The binder covered a helical surface of a bacterial ATP-cone domain-containing protein, where exposed hydrophobic side chains lay among polar and charged ones. It was a 121-residue nanobody, numbered here sequentially along its chain rather than by an antibody scheme. All structures and outcomes were computed, with each predicted complex judged at its interface, and none was measured.

Target: MDQGVQVKKRDDGTLQPFDRNKVYNSLTAAGVMSNEAECLTVLMEHWVTRNAQSQVVKSSDIRGILIELLKILNPQVATVFESYKKP

Starting nanobody: QVQLVESGGGLVQAGGSLRLSCAASGFTISDSFNHWYRQAPGKEREWVAAIISDDGRTHYADSVKGRFTISRDNAKNTVYLQMNSLKPEDTAVYYCNVFIFRGPRLSAAYWGQGTQVTVSA

In silico complex, binder last:
């Protein structure tokens, strides 16, 4: 999606382009195997495209959906993912 | 009330084919993001394939690409997994899983009970 759905950052409200690699890397860092992480990243690309409000989504909403999906698929991984915080 | 029922498993020789079915009741399969997973004894469950409800695009684990095909029949409210060129390593219980979104929210998710596939050498 090169047309720029923007992600509104929770910390400072700034907008950054949606970056699927950040989703993918956060999933693999939490222990999701690569092919499943790709599948969930594709799911989030669809979700973002369908649910952007004037081309904007909140980063907190993206994180919330990922946590919900992981709780269903692998609760241990979900716990690791929930504990991850950026400085 | 809501159910996913897998069927079509069985014993097959290596090189053979099986078609798995995941019949949904209590909701409309076309509104969901559909997956197949499998779990061999003593191993963690692994993702196999997915079909995206909106555009019908399919995704596969590297271990099954070119051999397995996921598809959906909306009239029968059923997702299929066609498995060709089966190997003993494909032996597992196969589960279907669905995610259902209502707008931005994940409104429901379900797992089936599983169907056994056994591939003999």
């Amino acid at each position: 999606m090169d047309q720029g759905v923007q992600v509104k950052k929770r910390d400072d409200g700034t907008l950054q382009p949606f970056d699927r690699n950040k989703v993918y890397n956060s999933l693999t860092a939490a222990g999701v195997m690569s092919n499943e992480a790709e599948c969930l990243t594709v799911l989030m690309e669809h979700w973002v495209t369908r649910n952007a409000q004037s081309q904007v989504v909140k980063s907190s909403d993206i994180r919330g959906i990922l946590i919900e999906l992981l709780k269903i698929l692998n609760p241990q991984v979900a716990t690791v993912f929930e504990s991850y915080k950026k400085p | 009330q809501v159910q996913l029922v897998e069927s079509g498993g069985g014993l097959v020789q290596a090189g053979g084919s099986l078609r798995l079915s995941c019949a949904a009741s209590g909701f409309t399969i076309s509104d969901s993001f559909n997956h197949w997973y499998r779990q061999a004894p003593g191993k963690e469950r692994e993702w196999v394939a997915a079909i995206i409800s909106d555009d019908g695009r399919t995704h596969y684990a590297d271990s099954v690409k070119g051999r397995f095909t996921i598809s959906r029949d909306n009239a029968k409210n059923t997702v299929y997994l066609q498995m060709n060129s089966l190997k003993p390593e494909d032996t597992a219980v196969y589960y279907c899983n669905v995610f259902i979104f209502r707008g931005p929210r994940l409104s429901a998710a379900y797992w089936g009970q599983g169907t056994q596939v056994t591939v003999s050498a």

In the starting model, CDR3 lay across the target's W47, I65, L69, I72 and L73, while CDR1 and CDR2 met the target helix carrying C39, V42, L43 and H46. The framework also took part, with its Y37 hydrogen-bonded to target E36. Each mutant was made from, and compared with, the best design so far, called the current lead.

D55→E in CDR2 left predicted affinity about the same. The aspartate had only grazed target H46, and the longer glutamate found no steady partner, although binder F33 gained contact with that histidine. The starting design remained the current lead.

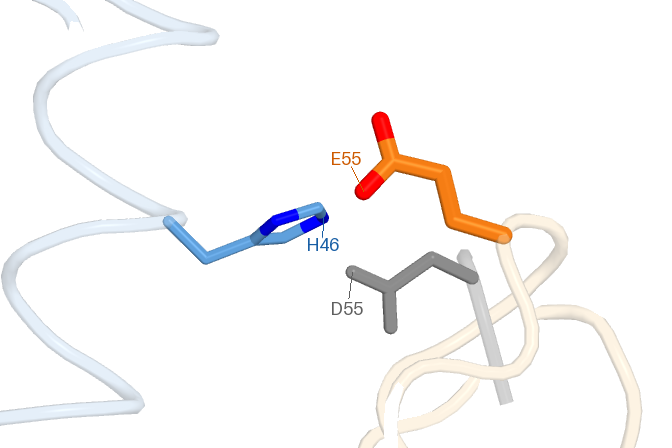
D55→E near target H46, with the old side chain in gray, the new one in orange and target residues in blue. Each close-up shows one of several predicted models, with close polar atoms joined by dashes; some don't hold up in repeat predictions, and the text doesn't count them.

L106→F in CDR3 was predicted to be harmless. Leucine had rested on target E68 and L69, and the ring kept both and reached I72 as well. The wider contact brought no clear advantage, and leucine stayed.

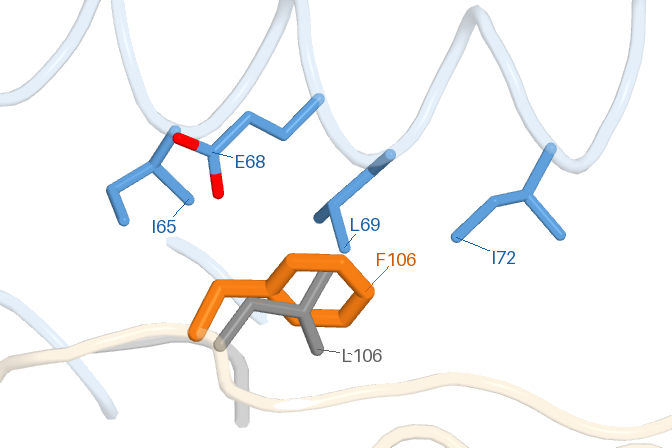
L106→F with target I65, E68, L69 and I72.

With D54→G in CDR2, the nanobody was about as likely to bind, by the model. The aspartate had brushed target H46 and R50, whereas glycine made no lasting contact. Such a marginal interaction was apparently dispensable, and the current lead was unchanged.

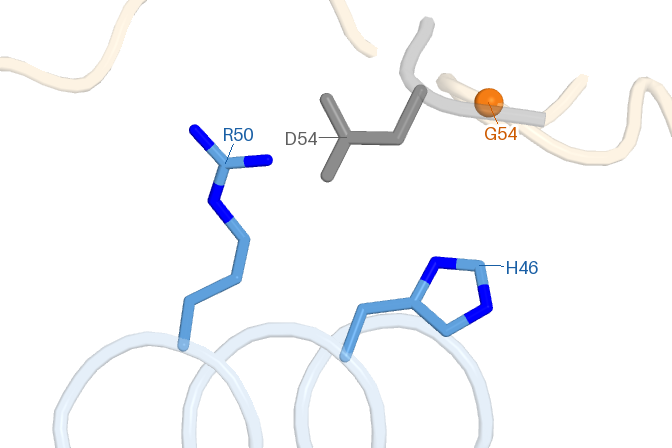
D54→G with target H46 and R50.

R57→G, also in CDR2, gave higher predicted affinity. Neither residue touched the target steadily, so the contacts did not explain the gain. Removing a positive charge from a loop near target R50, or freeing the backbone, might have contributed. This mutant became the current lead.

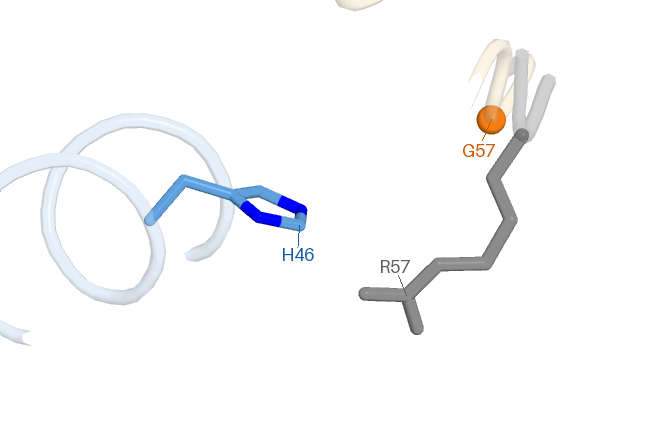
R57→G with target H46.

F33→T in CDR1 was predicted to be helpful and was carried forward. Threonine lay against target L43, as phenylalanine had. Binder D54 gained contact with target H46, while binder P104 lost its packing on target W47. A compact side chain seemed sufficient here, and may have let the neighboring CDR2 settle more comfortably.

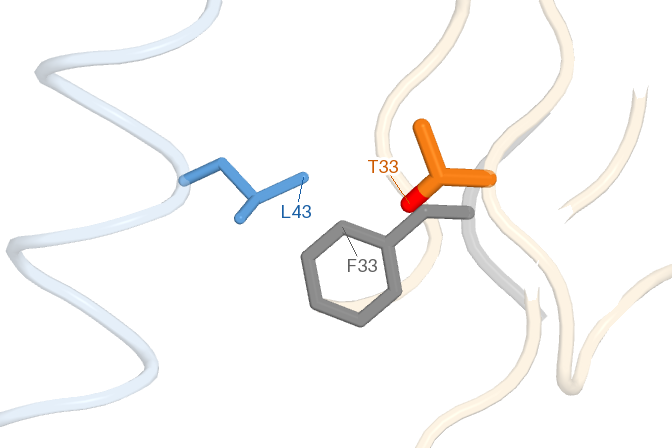
F33→T with target L43.

R105→L in CDR3 made no real difference to predicted affinity. Neither side chain engaged the target consistently, which probably explained the tolerance. Binder P104 regained its packing on target W47, but the mutation was not kept.

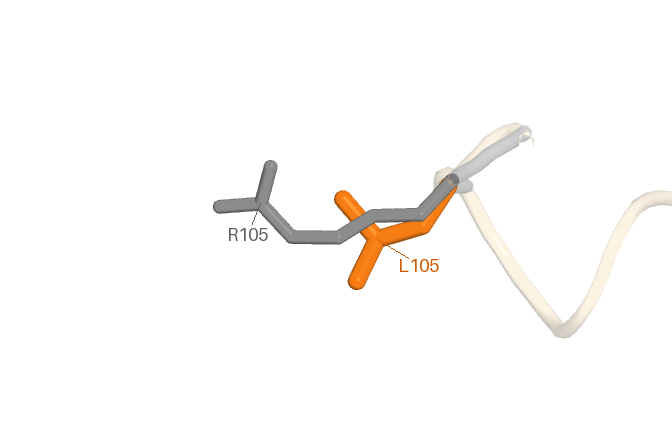
R105→L, with no target residue close enough to be drawn.

F99→L in CDR3 made the nanobody more likely to bind, by the model. The ring had sat on target L69 and L73; leucine met I72 and L73 instead, and binder T33 lost touch with target L43. A smaller, more flexible hydrophobe may have fitted this aliphatic patch better. The mutation joined the current lead.

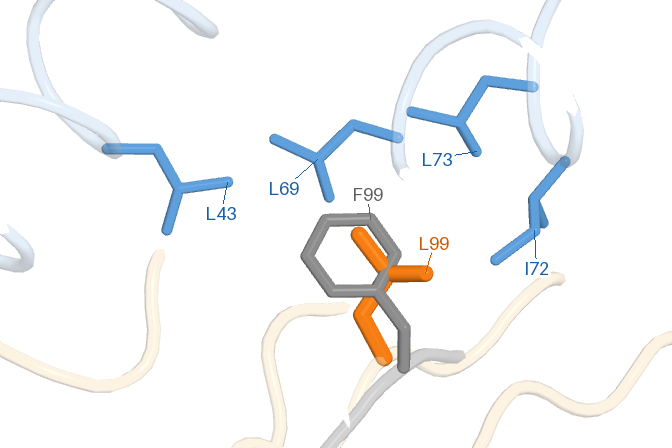
F99→L with target L43, L69, I72 and L73.

Predicted affinity was higher with A50→V in CDR2, which was also retained. Alanine had scarcely reached target C39, but valine packed against it, plausibly filling a small gap. Binder T33 and Y37 gained packing on target L43 and E36, respectively, and the salt bridge to target R50 passed from binder D54 to D31. Binder I52 lost contact with target C39, as did binder D54 with target H46.

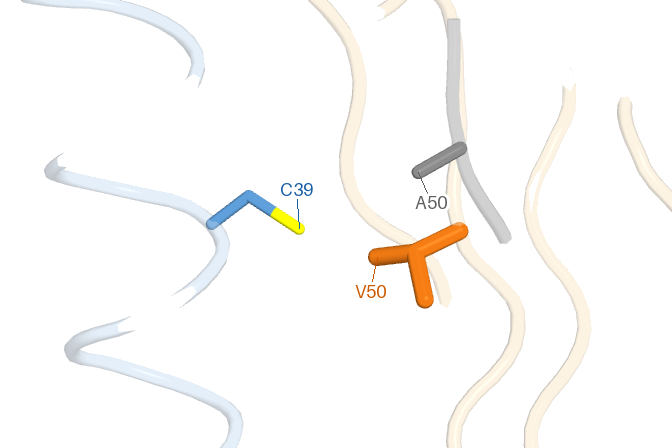
A50→V with target C39.

I52→V in CDR2 was predicted to be harmful and was discarded. Isoleucine had spanned target V42, L43 and H46, whereas valine, one carbon smaller, held only H46. Binder D54 came to rest on target R50, but binder D31, T33 and D55 lost their respective contacts with target R50, L43 and H46. Isoleucine's extra reach appeared to matter.

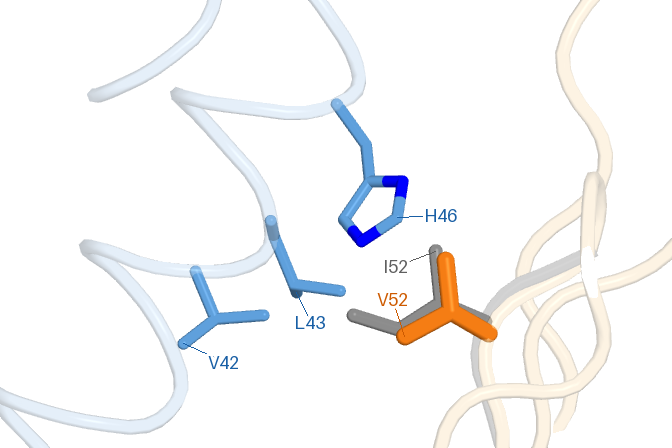
I52→V with target V42, L43 and H46.

L106→H in CDR3 left the nanobody far less likely to bind, by the model. Leucine had packed on target E68, which histidine hardly reached. Contacts shifted elsewhere too: binder S53 gained a backbone hydrogen bond to target H46, but the binder's D31 salt bridge and some framework packing disappeared. Since phenylalanine had been tolerated earlier, polarity was a likelier problem than ring size. Leucine was kept.

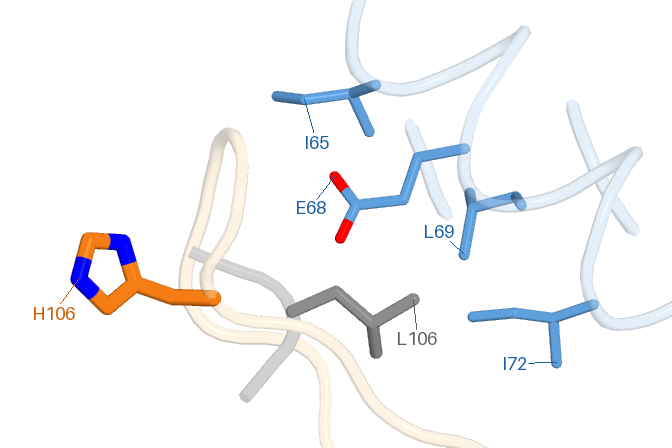
L106→H with target I65, E68, L69 and I72.

P104→S in CDR3 was predicted to be harmless. Like proline, serine lay against target W47 and N51 and made a backbone hydrogen bond to W47. It added another to N51, without evident benefit, and the current lead stood.

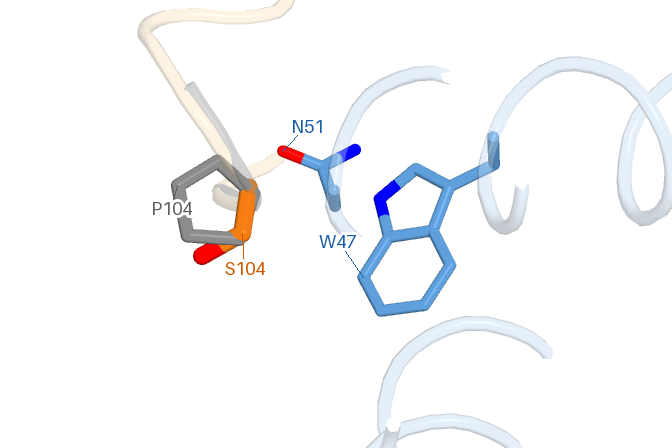
P104→S with target W47 and N51.

For I52→G in CDR2, predicted affinity was much lower. Glycine gave up all the packing on target V42, L43 and H46. Binder D54 took over the salt bridge from D31, and binder R45 and D55 lost their hydrogen bonds to target L73 and H46. The penalty had grown as the side chain shrank, suggesting that isoleucine anchored this loop, and it stayed in place.

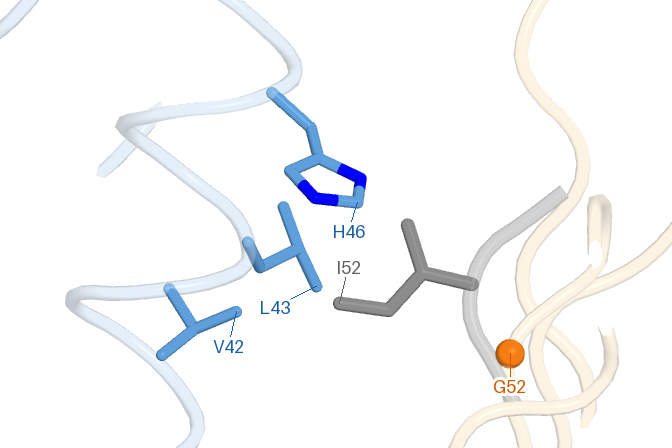
I52→G with target V42, L43 and H46.

T33→V in CDR1 was neutral in the prediction and was not adopted. The two similarly shaped side chains both rested on target L43. Compact size, more than threonine's hydroxyl, therefore seemed to account for the earlier gain over phenylalanine.

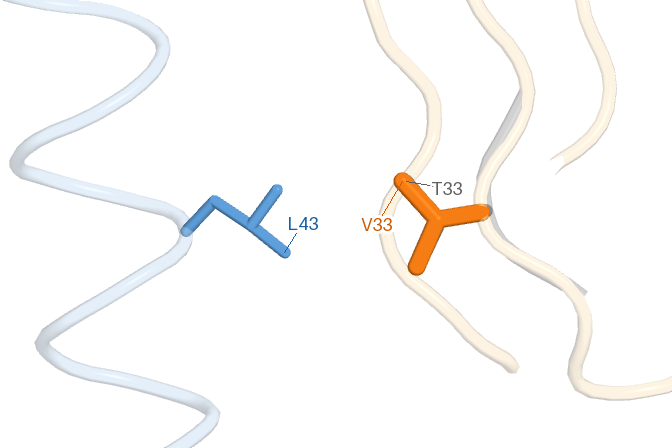
T33→V with target L43.

After P104→L in CDR3, the nanobody was neither more nor less likely to bind, by the model. Leucine kept the packing on target W47 and N51 but lost the backbone hydrogen bond, while binder F101 gained contact with target L43 and L69. The position appeared permissive, and proline remained.

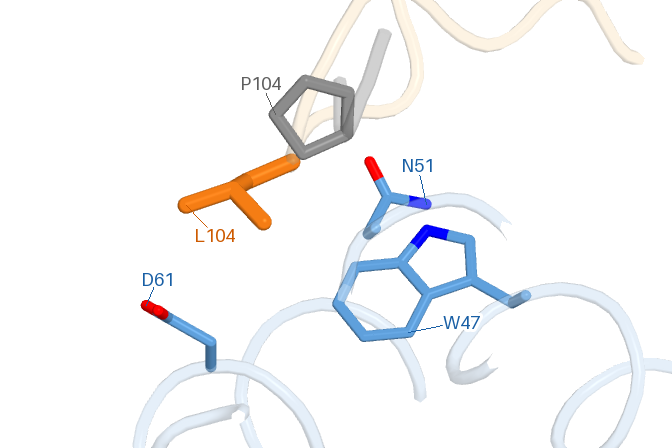
P104→L with target W47, N51 and D61.

N97→Y, at the base of CDR3, was predicted to be very harmful. Asparagine had only skimmed target I72 and L73, and tyrosine packed on both. Binder L99 also gained contact with target L69, but binder D31, T33 and H35 lost their respective contacts with target R50, L43 and L73. The bulky ring may have pushed CDR1 out of position. The mutation was dropped.

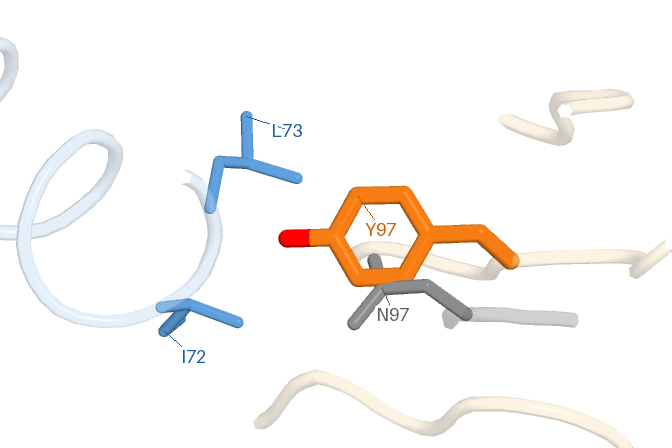
N97→Y with target I72 and L73.

A109→I in CDR3 lowered predicted affinity sharply and was rejected. Both residues touched target I72, so the added bulk reached no new partner. The binder's D31 salt bridge was lost, along with packing by binder H35 on target L73 and binder Y37 on target E36. Isoleucine probably crowded a spot that alanine already filled.

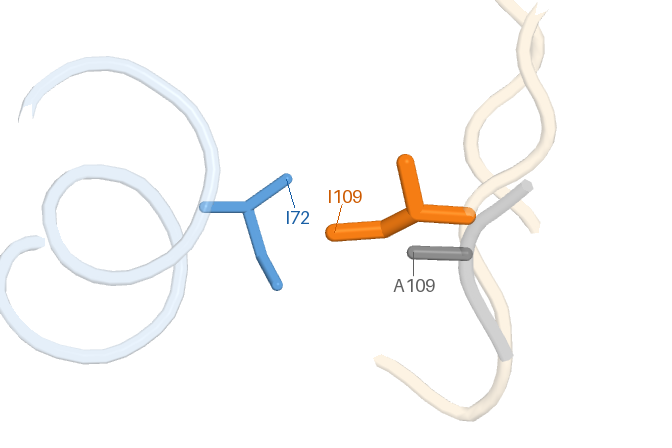
A109→I with target I72.

The best design overall carried R57→G, F33→T, F99→L and A50→V. Its predicted affinity was far higher than that of the start, and its interface was modelled with confidence.

Final nanobody: QVQLVESGGGLVQAGGSLRLSCAASGFTISDSTNHWYRQAPGKEREWVAVIISDDGGTHYADSVKGRFTISRDNAKNTVYLQMNSLKPEDTAVYYCNVLIFRGPRLSAAYWGQGTQVTVSA

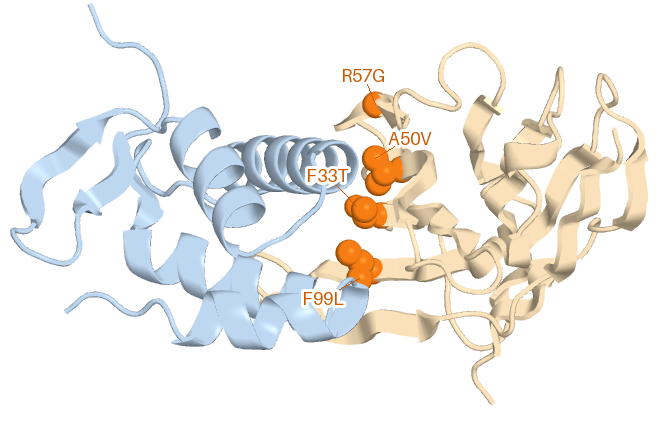
The whole final complex, with the target in pale blue, the binder in pale orange and side chains that differ from the start as orange spheres.

The predictions favored closely fitted hydrophobic packing. Along the target's C39 to H46 stretch, that meant valine at binder position 50, isoleucine at 52 and a compact threonine or valine at 33. Near target E68, I72 and L73, they favored leucine over phenylalanine at binder position 99, a nonpolar leucine or phenylalanine at 106, and the small N97 and A109. Binder glycine 57 was preferred for reasons the contacts left unclear, while binder 54, 55, 104 and 105 tolerated the substitutions tried.

Other contacts in the final model were never tested by mutation. Binder F101 covered target W47 and I65, and the framework's Y37, R45, W47 and W111 held the target around N35, E36, I72 and L73. Binder D31 and D55 both formed salt bridges with target R50, making acidic side chains a natural match there.

The changes to avoid, by these predictions, were shortening binder I52, placing polar histidine at 106, and adding bulk at 97 or 109, even where the larger side chain packed on the target.